# Redesigning a minibinder against a molybdopterin synthase sulfur carrier subunit

The target was the molybdopterin synthase sulfur carrier subunit from unclassified Acidobacteriota.

Target sequence: MAPVSQTVRVKVLFFGRLKDVLGHSEEFLDLADASTIEELFALYAARIPELAKYRSSVVASRNEEFASWDTPLRSGDEVAFLPPVSGG

Starting binder sequence: PSEAEIEKAEAIERIAEGIEETMAEIRRIIEEGKDYLSEDDIATLREMLKDLRFAYEDVQGGRALEYWDFQLDMTDLNVYKLWIKLEEAKAQ

Structure prediction before any mutation:
């Protein structure tokens, strides 16, 4: 029996003005096994280049706890991206 | 309603009211500051207003309350700094 390619399914939440940049506030996404929060954000930035400029100011969370960008993801995780209010 | 539901509703109301008050203050500074503040300062204030409108939507939905409460505190400090800058420019 050949192995099936491994994916993880996560819920991705966008807060603040990121809702406007993405056009919606949440979605589900399938990722390669062991994908990190940073890799997840990069997939969105590849689709929507404007998003890349937010990378340095956005806070990431996993399952309602702030998380480092190198945090690996598992099926059922909820990942949130929270932008600051602009100060310039 | 449970005690937790009441506390959440009260937090929503408090934070949403704070956002509305800060937005009103920003609008006043923009209006008064058109002849005194730089284009960049006015643009910053307009971006703050846009960000707060989206934050308000999150708060009204009960989303990220503690995060937006903290962000509102930081925003109030930044708004105060711009208000000082406006008052200094008017004194020139």

All structures and binding effects described here were predicted by computation, and none was measured in an experiment.

## Mutant 1: K50E

Predicted affinity with K50E was essentially unaltered, so the starting design remained the incumbent. K50, on the binder's second helix, had rested against the target's R17, putting two positive charges together. Glutamate kept the contact without the repulsion, and binder N78 gained a hydrogen bond to the backbone of target G87. The contacts did not explain why this brought no benefit.

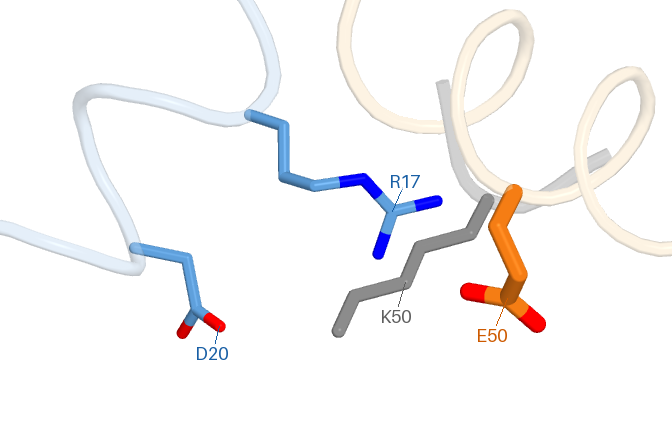
K50E beside target R17 and D20, with the old side chain in gray, the new one in orange and target residues in blue. Throughout, dashed lines are the polar contacts of just the one model drawn; a bond that most other predictions lack is treated as absent in the text.

## Mutant 2: K50R, L52Y, R63K

Carrying K50R, L52Y and R63K, the binder was predicted to attach less firmly, and the changes were dropped. R50 still held a positive charge near target R17, and Y52 touched target V85 as leucine had. In the binder's loop, K63 stayed against target F15 but lost arginine's hydrogen bond to the backbone of target F14. Binder T75 also parted from V85. The missing hydrogen bond was a plausible cause, though no change was isolated here.

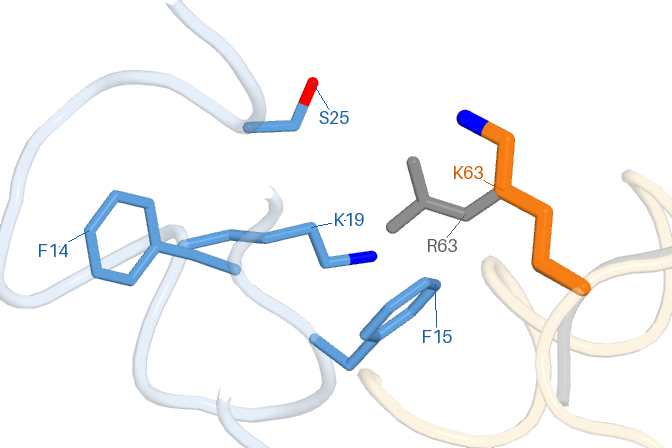
R63K with target F14, F15, K19 and S25.

## Mutant 3: R53G

The modelled interface after R53G was plausibly more stable, and this mutant became the incumbent. Position 53 lay on the binder's helix 2, where neither arginine nor glycine made lasting contact with the target. Glycine usually costs a helix some stability, so the gain was unexpected, and the contacts offered no explanation.

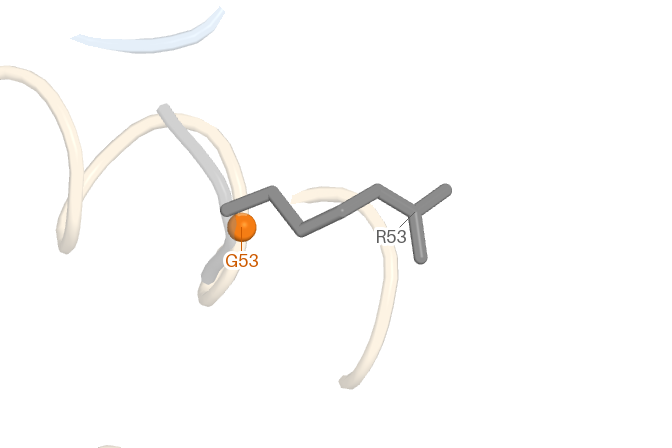
R53G, with no target residue near enough to draw.

## Mutant 4: D51K, L52Q, A64M

Predicted affinity with D51K, L52Q and A64M was severely compromised, and the incumbent stayed. The mutant had no reliable placement on the target. Binder D51 had formed a salt bridge with target R17 and a hydrogen bond to the backbone of target S86, while L52 and A64 had covered target V85 and F15, respectively. Reversing the charge beside R17 probably hurt, but polar glutamine or the larger methionine could also have contributed.

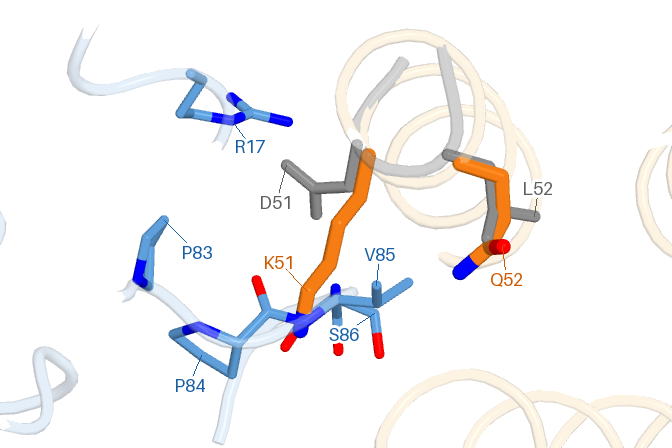
D51K and L52Q laid onto the earlier design's pose, near target R17, V85 and S86.

## Mutant 5: F54Q, D58T, R63Y

With F54Q, D58T and R63Y, the binder was expected to hold far less firmly, and none was kept. No convincing complex emerged. Binder F54 had lain across target G16, R17 and D20. Binder D58 had paired with target K19 and hydrogen-bonded to the G16 backbone, and R63 had bonded to the backbone of target F14. A broad ring, a negative charge and a guanidinium group left the same patch together, so their separate costs were unknown.

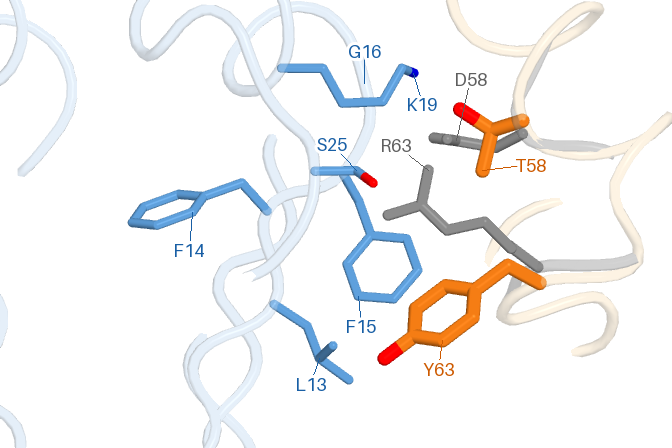
R63Y and D58T laid onto the earlier design's pose, near target F14, F15, G16 and K19.

## Mutant 6: T75I

After T75I, the computed interface looked far less stable, and the change was discarded. T75, on the binder's helix 3, had touched target V85, but with isoleucine the binding arrangement became uncertain. A more hydrophobic neighbor for valine might have seemed attractive. One reading was that this spot had no room for a larger side chain.

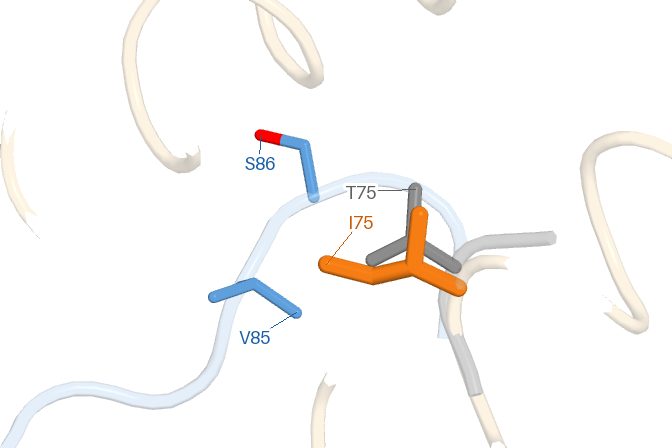
T75I beside target V85 and S86.

## Mutant 7: G61A

Predicted affinity with G61A was improved, and it joined R53G in the incumbent. Neither residue at this helix 2 position consistently touched the target, and the only contact difference was that binder Y67 no longer rested on target F66. Alanine favors a helix more than glycine does, so the benefit may have come from steadying the binder itself.

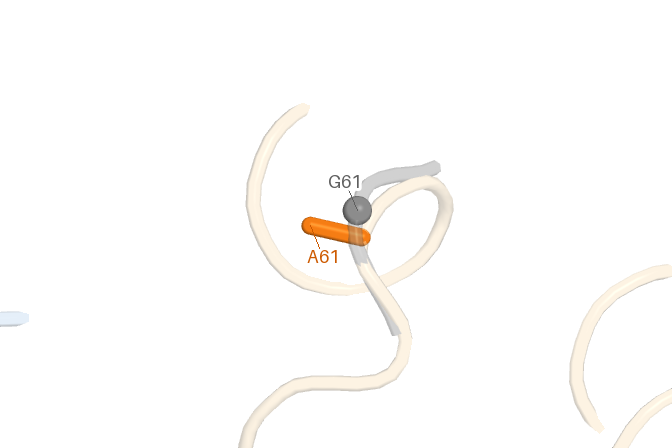
G61A, with no target residue close enough to show.

## Mutant 8: R46K

Carrying R46K, the binder was predicted to attach about as firmly as before, and the incumbent kept its arginine. This helix 2 position had no persistent target partner in either form. Exchanging one long, positive side chain for another presumably altered little that the target could sense.

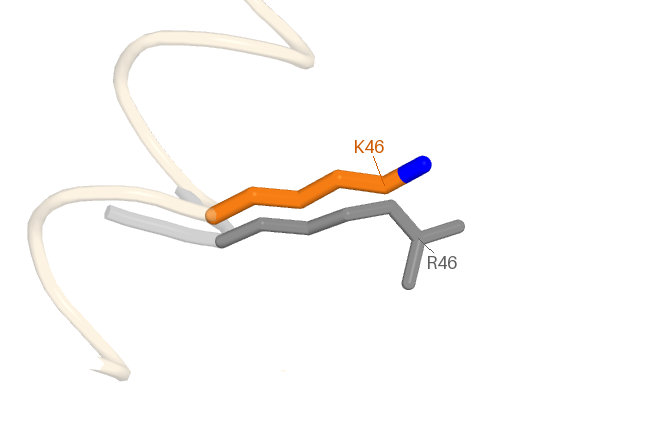
R46K, with no target residue within drawing range.

## Mutant 9: R63W, Y67N, Q71E

The modelled interface after R63W, Y67N and Q71E appeared much less stable, so the incumbent stood. The mutant could not be placed with confidence. All three original residues had hydrogen-bonded to the target's backbone: R63 to F14, Y67 to L82 and P83, and Q71 to V85. Asparagine lacked tyrosine's reach, glutamate lacked glutamine's donor group, and tryptophan was shaped very differently from arginine. Any of these could have mattered.

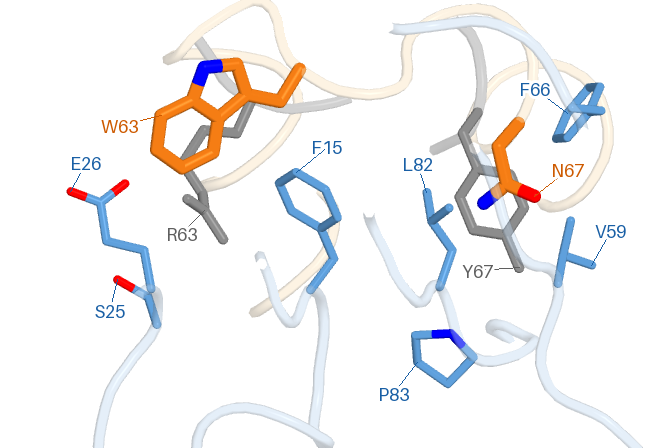
Y67N and R63W near target F15, V59, F66, L82 and P83.

## Mutant 10: R63Q

Predicted affinity with R63Q was compromised, and the change was not kept. Glutamine still leaned on target F15 but made no hydrogen bond to the F14 backbone, and binder K50 lost contact with target R17. As a single change, this suggested that touching F15 was not enough and that arginine's long reach to the backbone mattered.

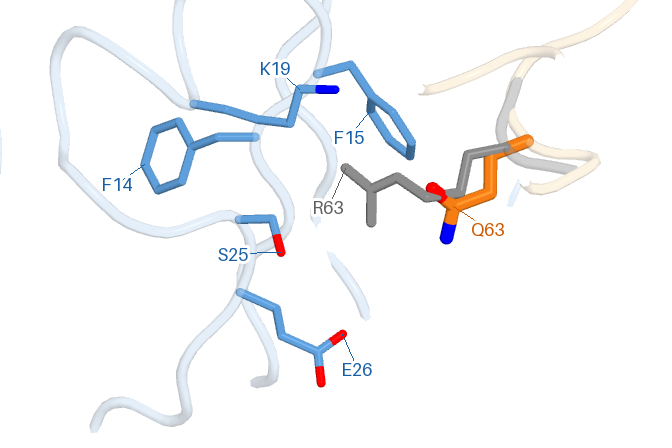
R63Q with target F14, F15, K19, S25 and E26.

## Mutant 11: T44M, F54N, Q71G

Bearing T44M, F54N and Q71G, the binder was expected to attach far more weakly, and all three were dropped. No dependable bound structure was obtained. In the incumbent, T44 had touched target G87, F54 had covered target G16, R17 and D20, and Q71 had met target P84 and the V85 backbone. Losing the aromatic surface and the entire glutamine side chain likely weakened two separate patches, though a cost from methionine could not be excluded.

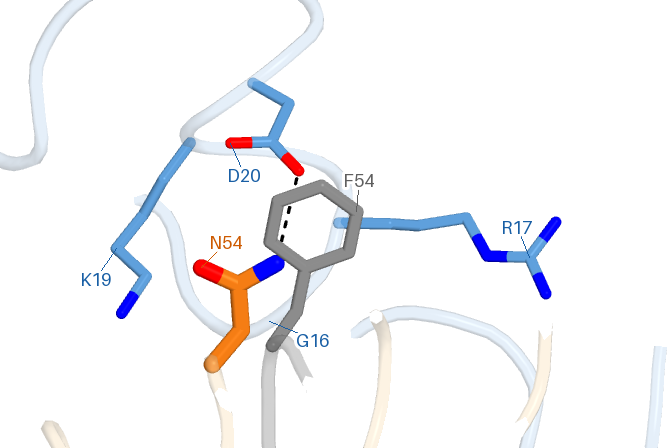
F54N with target G16, R17, K19 and D20.

## Mutant 12: R28A, K50E, T75A

The predicted interface after R28A, K50E and T75A was plausibly more stable, and all three entered the incumbent. Binder E50 formed a salt bridge with target R17, while binder E47 gave up its own bridge to R17 and hydrogen-bonded to target S86. A75 only grazed target V85, and position 28, on helix 1, had no regular target contact before or after.

The rearranged polar contacts were a tempting explanation, but K50E alone had made no clear difference in the starting design, so it could not take the credit. The tolerance of alanine at 75 fitted the idea that isoleucine had been too large.

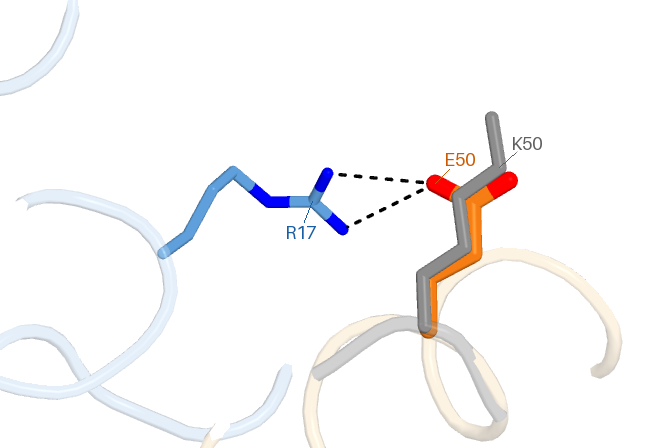
K50E beside target R17.

## Mutant 13: D51F, Y67M, N78T

Computed affinity with D51F, Y67M and N78T fell sharply, leaving the incumbent in place. The mutant's position on the target was unresolved. Binder D51 had bonded to target R17 and S86, Y67 had lain against target F66 and bonded to the L82 and P83 backbone, and N78 had reached the backbone of target G87. Phenylalanine and methionine were poorly equipped to replace those polar links, and threonine may have been too short.

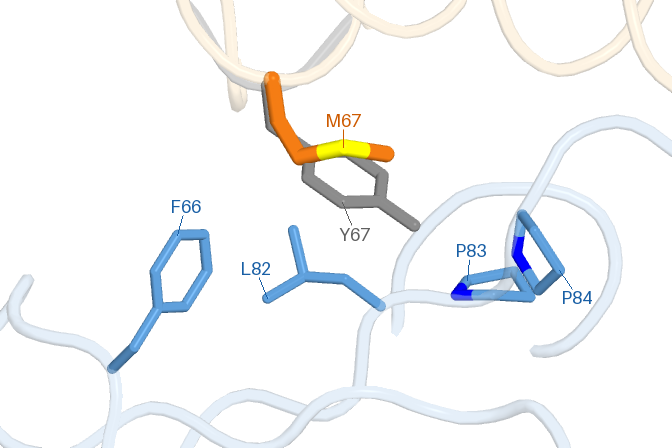
Y67M laid onto the earlier design's pose, with target F66, L82, P83 and P84.

## Mutant 14: R63P

Carrying R63P, the binder was predicted to hold less firmly, and arginine stayed. Proline kept the contact with target F15 but had no donor for the F14 backbone. Binder F54 also lost its backbone hydrogen bond to target K19, and binder W68 came away from target V85, perhaps because proline's rigid ring shifted the loop and its flanking helices.

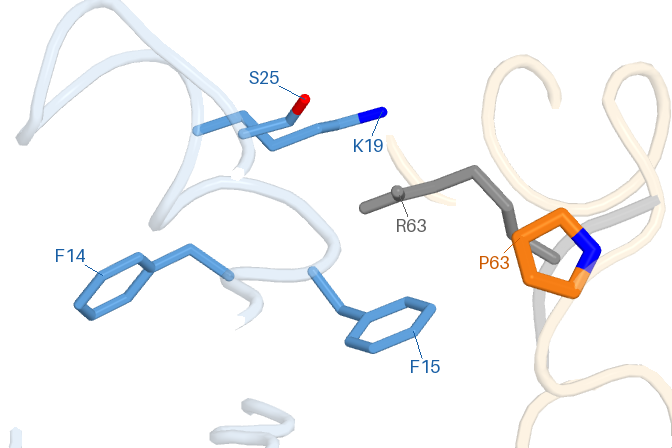
R63P with target F14, F15, K19 and S25.

## Mutant 15: R63S

After R63S, the modelled interface was plausibly less stable, and the incumbent was unchanged. Serine touched target F15 but was apparently too short to bond to the F14 backbone, and the link from binder F54 to target K19 disappeared again. Lysine, glutamine, proline and serine had all kept F15 while losing the F14 bond, which pointed to that bond as arginine's likely contribution.

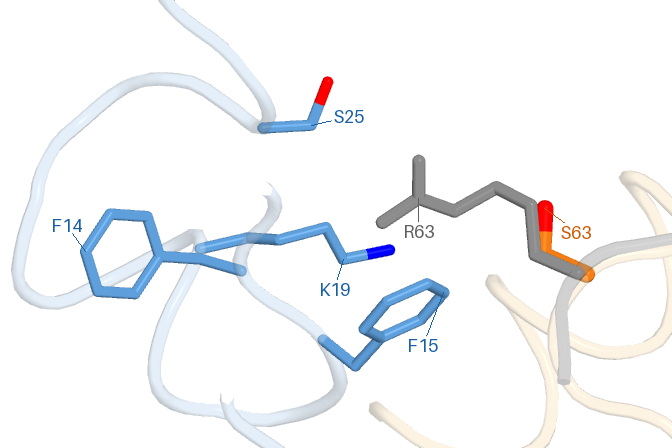
R63S with target F14, F15, K19 and S25.

## Mutant 16: E10R, Q60E, Y67W

Predicted affinity with E10R, Q60E and Y67W was improved, making this mutant the incumbent. On helix 3, W67 kept tyrosine's contacts with target F66, L82 and P83 and extended to target V59. It retained the hydrogen bond to the P83 backbone but lost the one to L82. The larger ring plausibly covered this hydrophobic patch better. Binder positions 10 and 60, on helices 1 and 2, made no sustained target contact, but their altered charges could also have contributed.

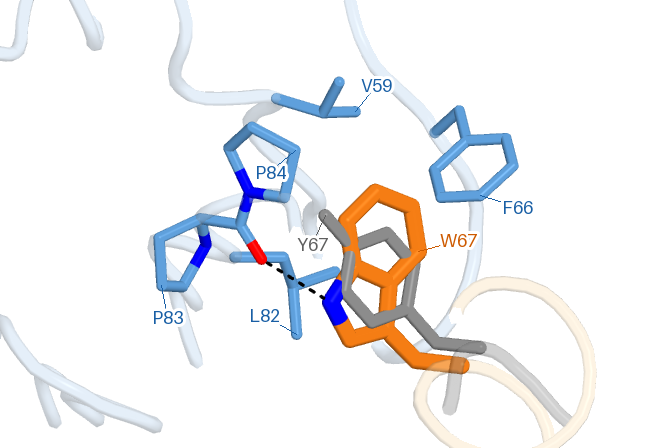
Y67W among target V59, F66, L82, P83 and P84.

## Mutant 17: D51V

With D51V, the binder was expected to attach far less firmly, and the change was rejected. Valine still touched target V85 but lost the salt bridge to target R17 and the hydrogen bonds to the side chain and backbone of target S86. Elsewhere, binder E47 and W68 parted from target S86 and F15, respectively, and binder E57 sat near the like-charged target D20. New packing of binder E50 on R17 and binder Q71 on V85 did not compensate. This single change strongly suggested that position 51 depended on its carboxylate.

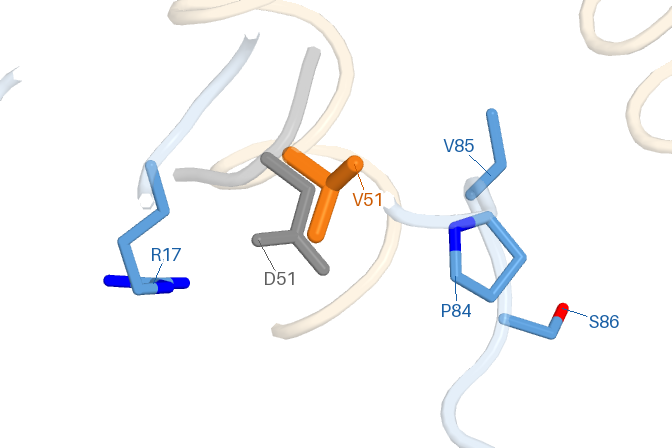
D51V with target R17, P84, V85 and S86.

## The best design

Mutant 16 was the best overall and was predicted to bind far better than the starting design. It carried E10R, R28A, K50E, R53G, Q60E, G61A, Y67W and T75A.

Final binder sequence: PSEAEIEKARAIERIAEGIEETMAEIRAIIEEGKDYLSEDDIATLREMLEDLGFAYEDVEAGRALEWWDFQLDMADLNVYKLWIKLEEAKAQ

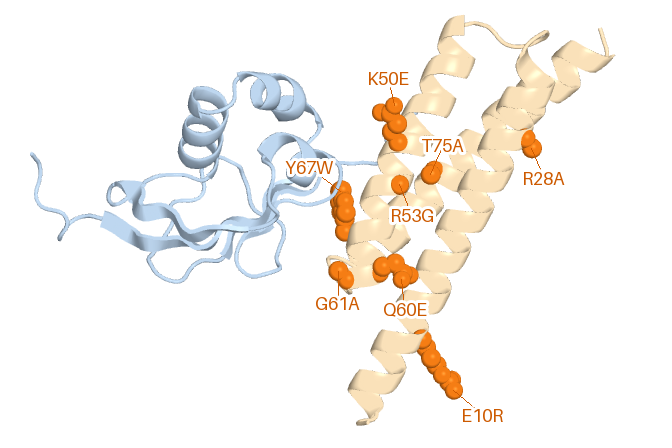
The whole final complex, with the target in pale blue, the binder in pale orange and side chains that differ from the start as orange spheres.

## What this target wanted from a binder

The predictions favored an acidic face on binder helix 2 opposite the target's R17 and K19. Aspartate at 51 had the strongest support, linking target R17 and S86, while binder E50 paired with R17, and binder E57 and D58 with K19. They also favored arginine at loop position 63, where it could lie on target F15 and donate a hydrogen bond to the F14 backbone.

The preferred model placed aromatic side chains at binder positions 54, 67 and 68: F54 over target G16, R17 and D20, W67 on the target's V59, F66, L82 and P83 patch, and W68 between target F15 and V85. Binder M48 and L52 added hydrophobic contact with V85, and binder Q71 and N78 bonded to the backbone of the target's tail. Support for these positions came from contacts and combined changes, so it was less direct. Away from the contacts, the predictions favored R53G and G61A individually.

The predictions argued against replacing binder D51 or R63, against putting the bulkier isoleucine at 75, and against combinations that removed the rings at 54 or 67 along with side chains that bonded to the target's backbone.